Interviewer: The target is C-type lectin domain family 17, member A-like, from Palaemon carinicauda, possibly just one domain of it: MGNLKLFVLFGFILQLGSSYQLTSDAGRIGPCPHPYEDVGGHCLHFTDVVKGNWSEMREYCHEVGGEMLKLDDANLIYDIQRYVEDDRVTASYFYVGGSDLDHEGDWRWTDGSPVKMRSPFWGFNCGADGFTREPTNKEGEDCLYISKSSFFFMHDCFCTNKYSVICEY

The starting design is an 81-residue minibinder: SEEEINRKAIKAFYDFAQLLLDGYPKEEVLAFLDETVKKYGTTKIGKYYISAALEIYKHQFIDELTPEELAKANELLAQVQ

Structure prediction before any mutation:
């Protein structure tokens, strides 16, 4: 019998400060399996030293039982930024699960759903000619990443770049 | 403190982003940004995130903004550089 962790669904902070976990060593220890950690109610895994191209990092996520992160939740991105801002992860660049590898200009998450092109999460530039949004649509930049230096906005890059990854369980 | 204001400005940016994803009308989003400028538009980092939100707002609603709403958004931008 899998133990239900209904108690974590209440969302009440002060009343939830207690250690209510009931599981024994034979039962459940927490909501996220190793190597995943709870980040904003999601089970996420950040690579730090392990880096690779986009395909290699996707395979890595599958090897740890998950998939590359889909960035479709503003509260999650905020929680990710908080999680990494205290130097918990030394890596600076993280692949996420978006690409236009199948059809140029047609950005898709790994589950096949479209990346919203008007998403507030796309990066931007304020240059001499004013405000512009990512992706730059440079030929060959077919993969998505976020980074500390870009304030966790989405940018496109060459899929051959060697970056860390965020996996979601 | 300045760090506390910065954290709240960053959170407000992501609250703004969620309002856009949830399809809130432009009038409600602009009211949220107006309050955000008043509360958190005083620090360098707060101004950065709030100005980004205002530019994204103008871009998101470019074909729908009334002259009054555009003028208000630009007035708010001027307050945060």
């Amino acid at each position: 019998m899998g133990n239900l962790k209904l108690f974590v669904l209440f969302g009440f902070i002060l009343q939830l400060g207690s250690s209510y976990q009931l599981t024994s060593d034979a039962g459940r220890i927490g909501p996220c399996p190793h190597p995943y950690e709870d980040v904003g109610g999601h089970c996420l895994h950040f690579t730090d030293v392990v880096k690779g191209n986009w395909s290699e990092m996707r395979e890595y996520c599958h090897e740890v039982g998950g998939e590359m992160l889909k960035l479709d939740d503003a509260n999650l991105i905020y929680d990710i930024q908080r999680y990494v801002e205290d130097d918990r992860v030394t890596a600076s660049y993280f692949y996420v699960g978006g690409s236009d590898l199948d059809h140029e200009g047609d950005w898709r998450w790994t589950d096949g759903s479209p990346v919203k092109m008007r998403s507030p999460f796309w990066g931007f530039n304020c240059g001499a000619d004013g405000f512009t949004r990512e992706p730059t649509n440079k030929e060959g930049e077919d993969c998505l990443y976020i980074s500390k230096s870009s304030f966790f906005f989405m940018h496109d890059c060459f899929c051959t770049n060697k970056y860390s990854v965020i996996c979601e369980y | 403190s300045e760090e506390e204001i910065n954290r709240k400005a960053i959170k407000a940016f992501y609250d703004f982003a969620q309002l856009l994803l949830d399809g809130y009308p432009k009038e409600e989003v602009l009211a949220f940004l107006d309050e955000t400028v008043k509360k958190y538009g005083t620090t360098k980092i707060g101004k950065y995130y709030i100005s980004a939100a205002l530019e994204i707002y103008k871009h998101q609603f470019i074909d729908e903004l009334t002259p009054e709403e555009l003028a208000k958004a630009n007035e708010l931008l001027a307050q945060v550089q």

Where do they meet?

Designer: The binder's helices 1 and 3 lie against a target surface rich in aromatic residues. It includes Ala74, Ile77, Tyr78 and Gln81 in a helical stretch, Phe124, Phe131 and Arg133 on strands, and Arg118, Pro120, Phe121, Phe151 and Phe153 in loops. All structures and binding outcomes here are computed, not measured.

Interviewer: The binder's Tyr14, in helix 1, rests against the target's Ala74, Ile77 and Tyr78 and hydrogen-bonds to Gln81. What does Tyr14Thr do?

Designer: Predicted affinity decreases, and the mutant has no reliable pose. Threonine keeps a hydroxyl but is probably too short to cover the same surface.

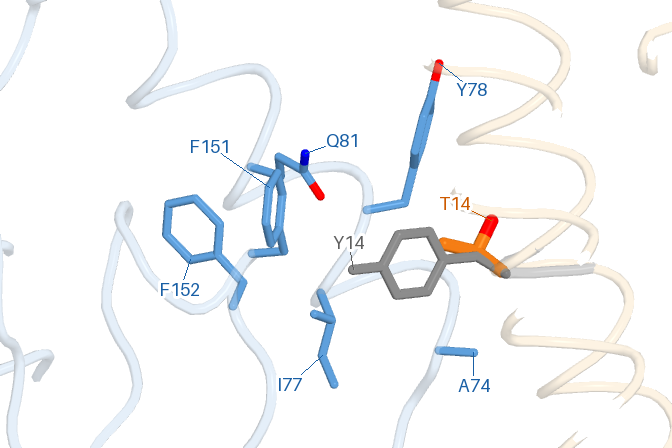
Tyr14Thr laid onto the earlier pose near Ala74, Ile77, Tyr78 and Gln81, with the old side chain gray, the new one orange and target residues blue. The close-ups each come from a single predicted structure, whose polar contacts are dashed; some don't hold up in repeat predictions, and the text doesn't count them.

Interviewer: In the same helix, Arg7 only grazes the target's Tyr78. What about Arg7Gln?

Designer: Predicted binding is essentially unchanged, so the starting design remains the running best. Glutamine brushes the target's Tyr78 and Arg82, and the binder's Gln60 settles against Arg118. Position 7 seems too peripheral for this swap to matter.

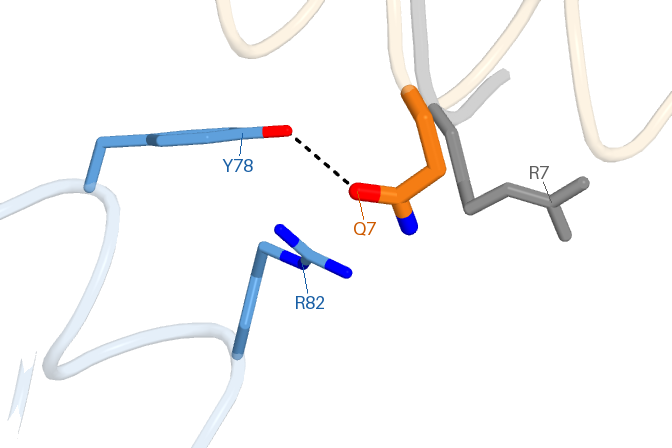
Arg7Gln beside the target's Tyr78 and Arg82.

Interviewer: Tyr49, in helix 3, contacts the target's Phe151 and hydrogen-bonds to Gln81. How does Tyr49Trp fare?

Designer: It scores below the running best, with no dependable placement on the target. Tryptophan is still aromatic, but its larger ring system may not fit here.

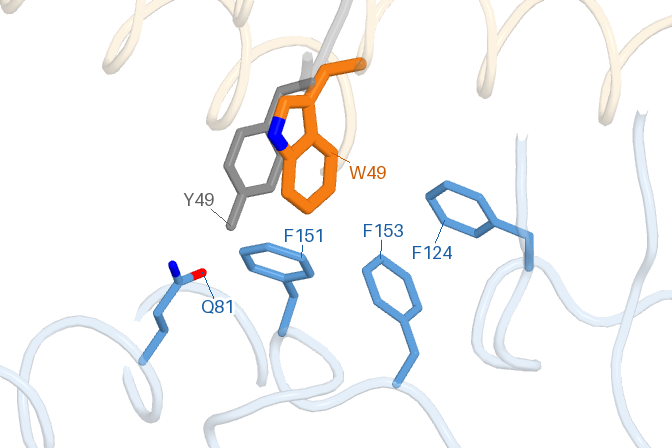
Tyr49Trp with the target's Gln81, Phe124, Phe151 and Phe153.

Interviewer: Further along helix 3, Gln60 hardly reaches the target's Arg118. And Gln60Trp?

Designer: Predicted affinity increases, and this mutant becomes the running best. Trp60 lies against Arg118 and hydrogen-bonds to it through the binder's backbone. A broad ring plausibly suits arginine's long chain and flat, charged tip. Elsewhere, the binder's Tyr49 gains contact with Phe153, while Tyr14 loses its hydrogen bond to Gln81.

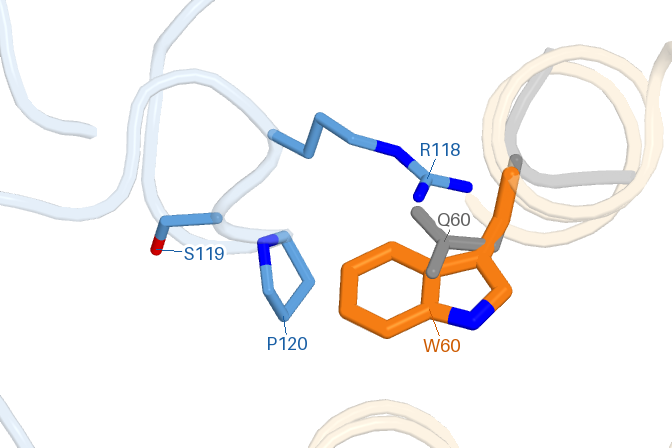
Gln60Trp beside the target's Arg118, Ser119 and Pro120.

Interviewer: Tyr49 now touches the target's Phe151 and Phe153, and hydrogen-bonds to Gln81 and the Phe151 backbone. What happens with Tyr49Ile?

Designer: The mutant is predicted to bind more weakly, and its pose is uncertain. Since tryptophan also falls short, hydrophobicity alone seems insufficient, and tyrosine's shape may be what fits.

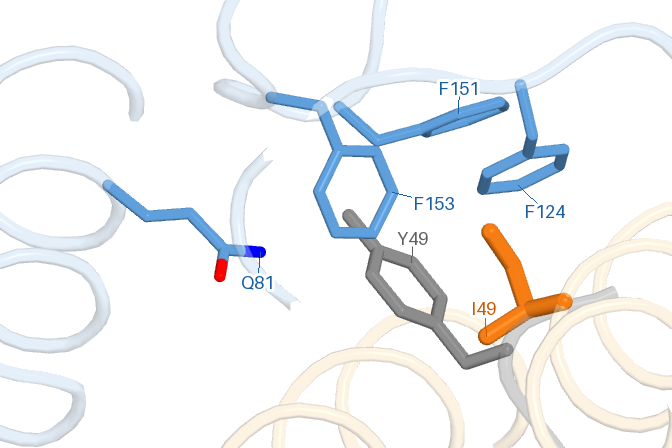
Tyr49Ile with the target's Gln81, Phe124, Phe151 and Phe153.

Interviewer: Its neighbor Tyr48 leans on the target's Phe124 and Phe151. What does Tyr48Met give?

Designer: The predicted effect is negative, and no trustworthy pose emerges. Methionine often sits well against aromatic rings, so the cause is unclear.

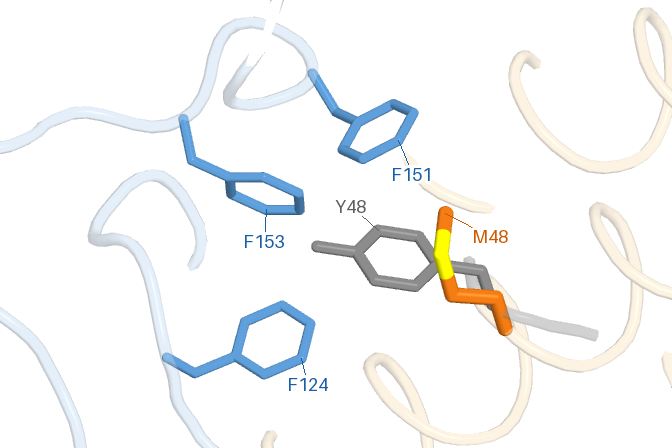
Tyr48Met near the target's Phe124, Phe151 and Phe153.

Interviewer: In the running best, Tyr14 touches the target's Ala74, Ile77, Tyr78 and Phe121. What about Tyr14His?

Designer: Predicted binding is reduced. His14 keeps Ile77 and Tyr78 but loses Ala74 and Phe121, and the binder's Ile56 shifts from Arg133 to Phe131. The smaller, more polar ring probably covers this hydrophobic patch less well.

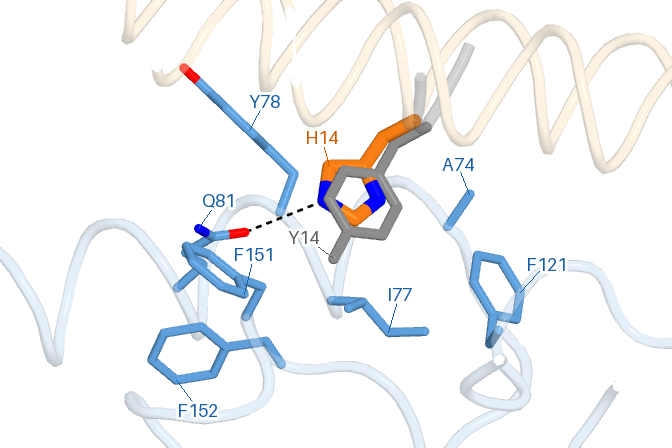
Tyr14His among the target's Ala74, Ile77, Tyr78 and Phe121.

Interviewer: Ile45, in helix 3, makes no consistent contact with the target. Does Ile45Leu change anything?

Designer: It scores about level with the running best and isn't kept. Leucine does reach the target's Phe151, but an extra contact need not improve the prediction.

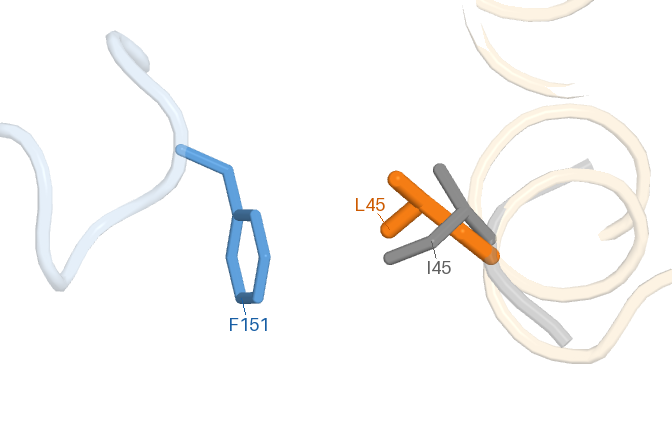
Ile45Leu next to the target's Phe151.

Interviewer: Back at Tyr14, against the target's Ala74, Ile77, Tyr78 and Phe121, how does Tyr14Arg do?

Designer: Predicted affinity decreases sharply, with no convincing pose. Arginine has the length, but it would likely bring a charge into largely nonpolar surroundings.

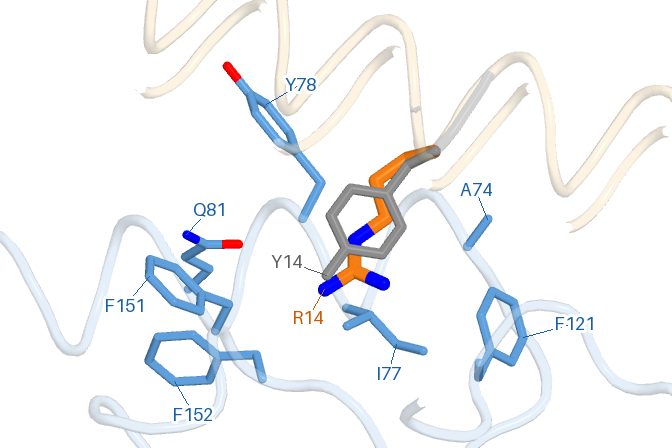
Tyr14Arg laid onto the earlier pose near the target's Ala74, Ile77, Tyr78 and Phe121.

Interviewer: And Tyr14Leu, against those same residues?

Designer: That mutant also scores far below the running best and can't be placed with confidence. Leucine is nonpolar, so charge cannot be the whole story. The position appears to need tyrosine's flat ring and reach.

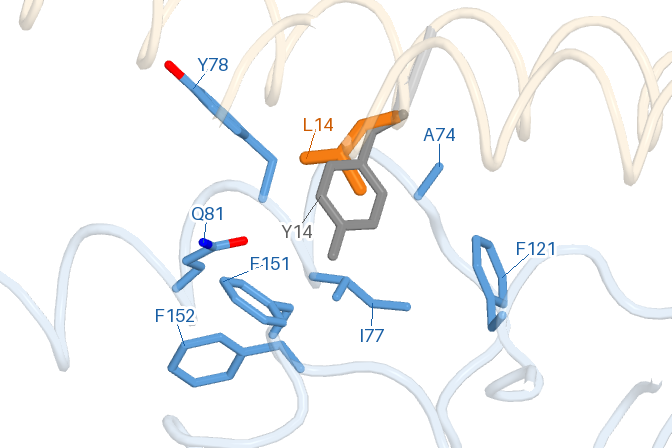
Tyr14Leu laid onto the earlier pose near the target's Ala74, Ile77, Tyr78 and Phe121.

Interviewer: Tyr48 still rests on the target's Phe124 and Phe151. What comes of Tyr48Arg?

Designer: Predicted binding is improved, so Arg48 joins Trp60 in the running best. It keeps only Phe151, and other contacts rearrange. The binder's Phe13 gains Phe151, and Tyr14 trades Ala74 for contact with Gln81 and a hydrogen bond to the Phe151 backbone. Tyr49 loses both its hydrogen bonds. Arginine's charged tip can favor an aromatic face in a way methionine cannot, though the gain could equally come from the rearrangement.

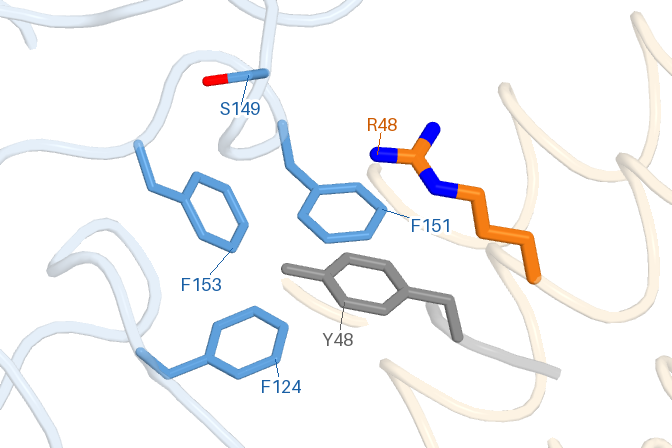
Tyr48Arg with the target's Phe124, Ser149, Phe151 and Phe153.

Interviewer: Besides that backbone bond, Tyr14 now contacts the target's Ile77, Tyr78, Gln81 and Phe153. What does Tyr14Val do?

Designer: The predicted effect is strongly negative. The binder adopts a different pose, with Val14 against the target's Pro120 and Phe153. A short, branched side chain with no hydroxyl presumably cannot hold the earlier arrangement.

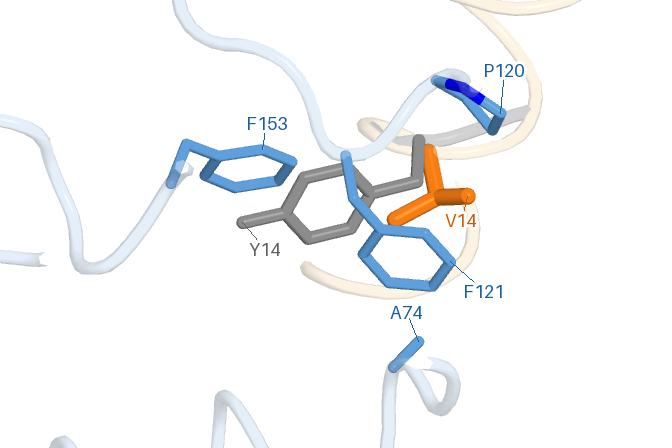
Tyr14Val, with the old binder laid onto the new pose, near the target's Ala74, Pro120, Phe121 and Phe153.

Interviewer: His59, in helix 3, sits against the target's Phe131 and Arg133. How about His59Asn?

Designer: The mutant is predicted to bind more tightly and takes over as the running best. Asn59 retains Phe131 and lets go of Arg133. On helix 1, Tyr14 regains the target's Ala74, and Ala17 picks up Phe121. The smaller residue may let the binder settle better, but the contacts give no clear cause.

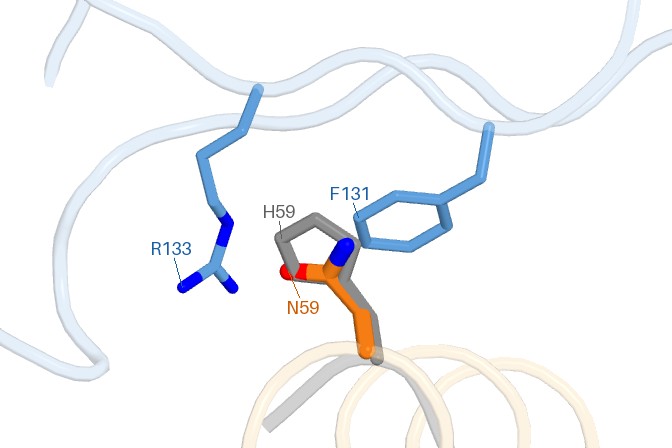
His59Asn beside the target's Phe131 and Arg133.

Interviewer: Ala52, also in helix 3, touches the target's Phe124 and Phe151. What about Ala52Val?

Designer: Predicted binding is greatly reduced. Valine touches the same rings, but the binder's Tyr14 loses Ala74 and its Ala17 loses Phe121. The extra bulk probably props the binder away from the surface, and valine also suits a helix less well than alanine.

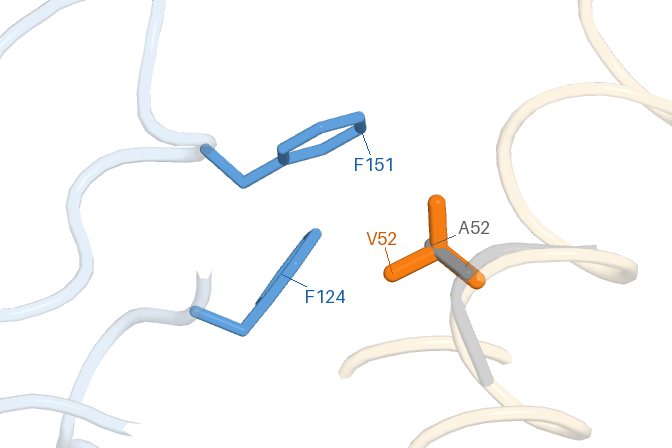
Ala52Val against the target's Phe124 and Phe151.

Interviewer: Leu21, in helix 1, lies on the target's Pro120 and Phe121. What does Leu21Asn do?

Designer: Predicted affinity increases, and the swap is kept. Asn21 preserves both contacts and hydrogen-bonds to the target's Lys116 through its side chain and its backbone, although the binder's Ala17 loses Pro120. A small amide likely suits this boundary between nonpolar and charged surface.

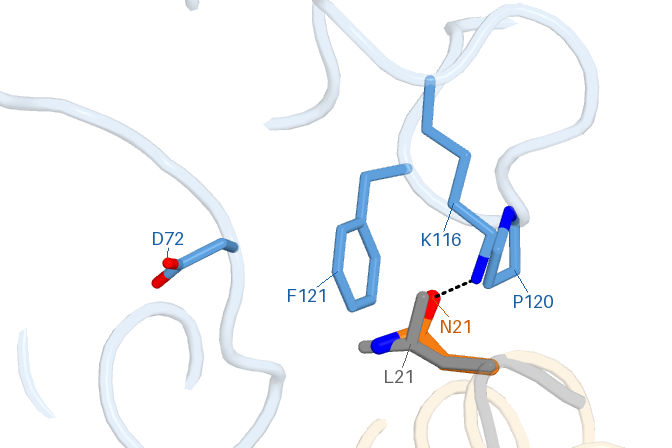
Leu21Asn with the target's Asp72, Lys116, Pro120 and Phe121.

Interviewer: Which design is best overall?

Designer: The one carrying Gln60Trp, Tyr48Arg, His59Asn and Leu21Asn. It scores far above the start and has a confidently predicted interface. Its sequence is: SEEEINRKAIKAFYDFAQLLNDGYPKEEVLAFLDETVKKYGTTKIGKRYISAALEIYKNWFIDELTPEELAKANELLAQVQ

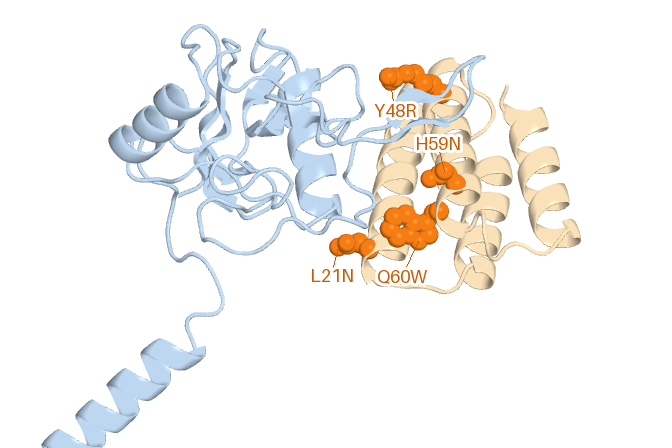
The final complex, with the target pale blue, the binder pale orange and the side chains that differ from the start as orange spheres.

Interviewer: What does this target want from a binder?

Designer: The predictions favor an aromatic center. The binder's Tyr14 spans the target's Ala74, Ile77, Tyr78, Gln81 and Phe153 and hydrogen-bonds to the Phe151 backbone, and every replacement tried lowers predicted binding. Tyrosine is also preferred at 49, against Phe151, while position 52 favors a small alanine beside Phe124 and Phe151. The binder's Ile10, Phe13 and Ile56 add hydrophobic contacts, though no swap tests them.

Around that center, the predictions favor tryptophan at 60 against the target's Arg118, arginine at 48 on Phe151, and asparagine at both 59, by Phe131, and 21, by Lys116. The swaps tried at 7 and 45 make little difference. The changes to avoid are shrinking or charging position 14, putting tryptophan or isoleucine at 49 or methionine at 48, and adding bulk at 52.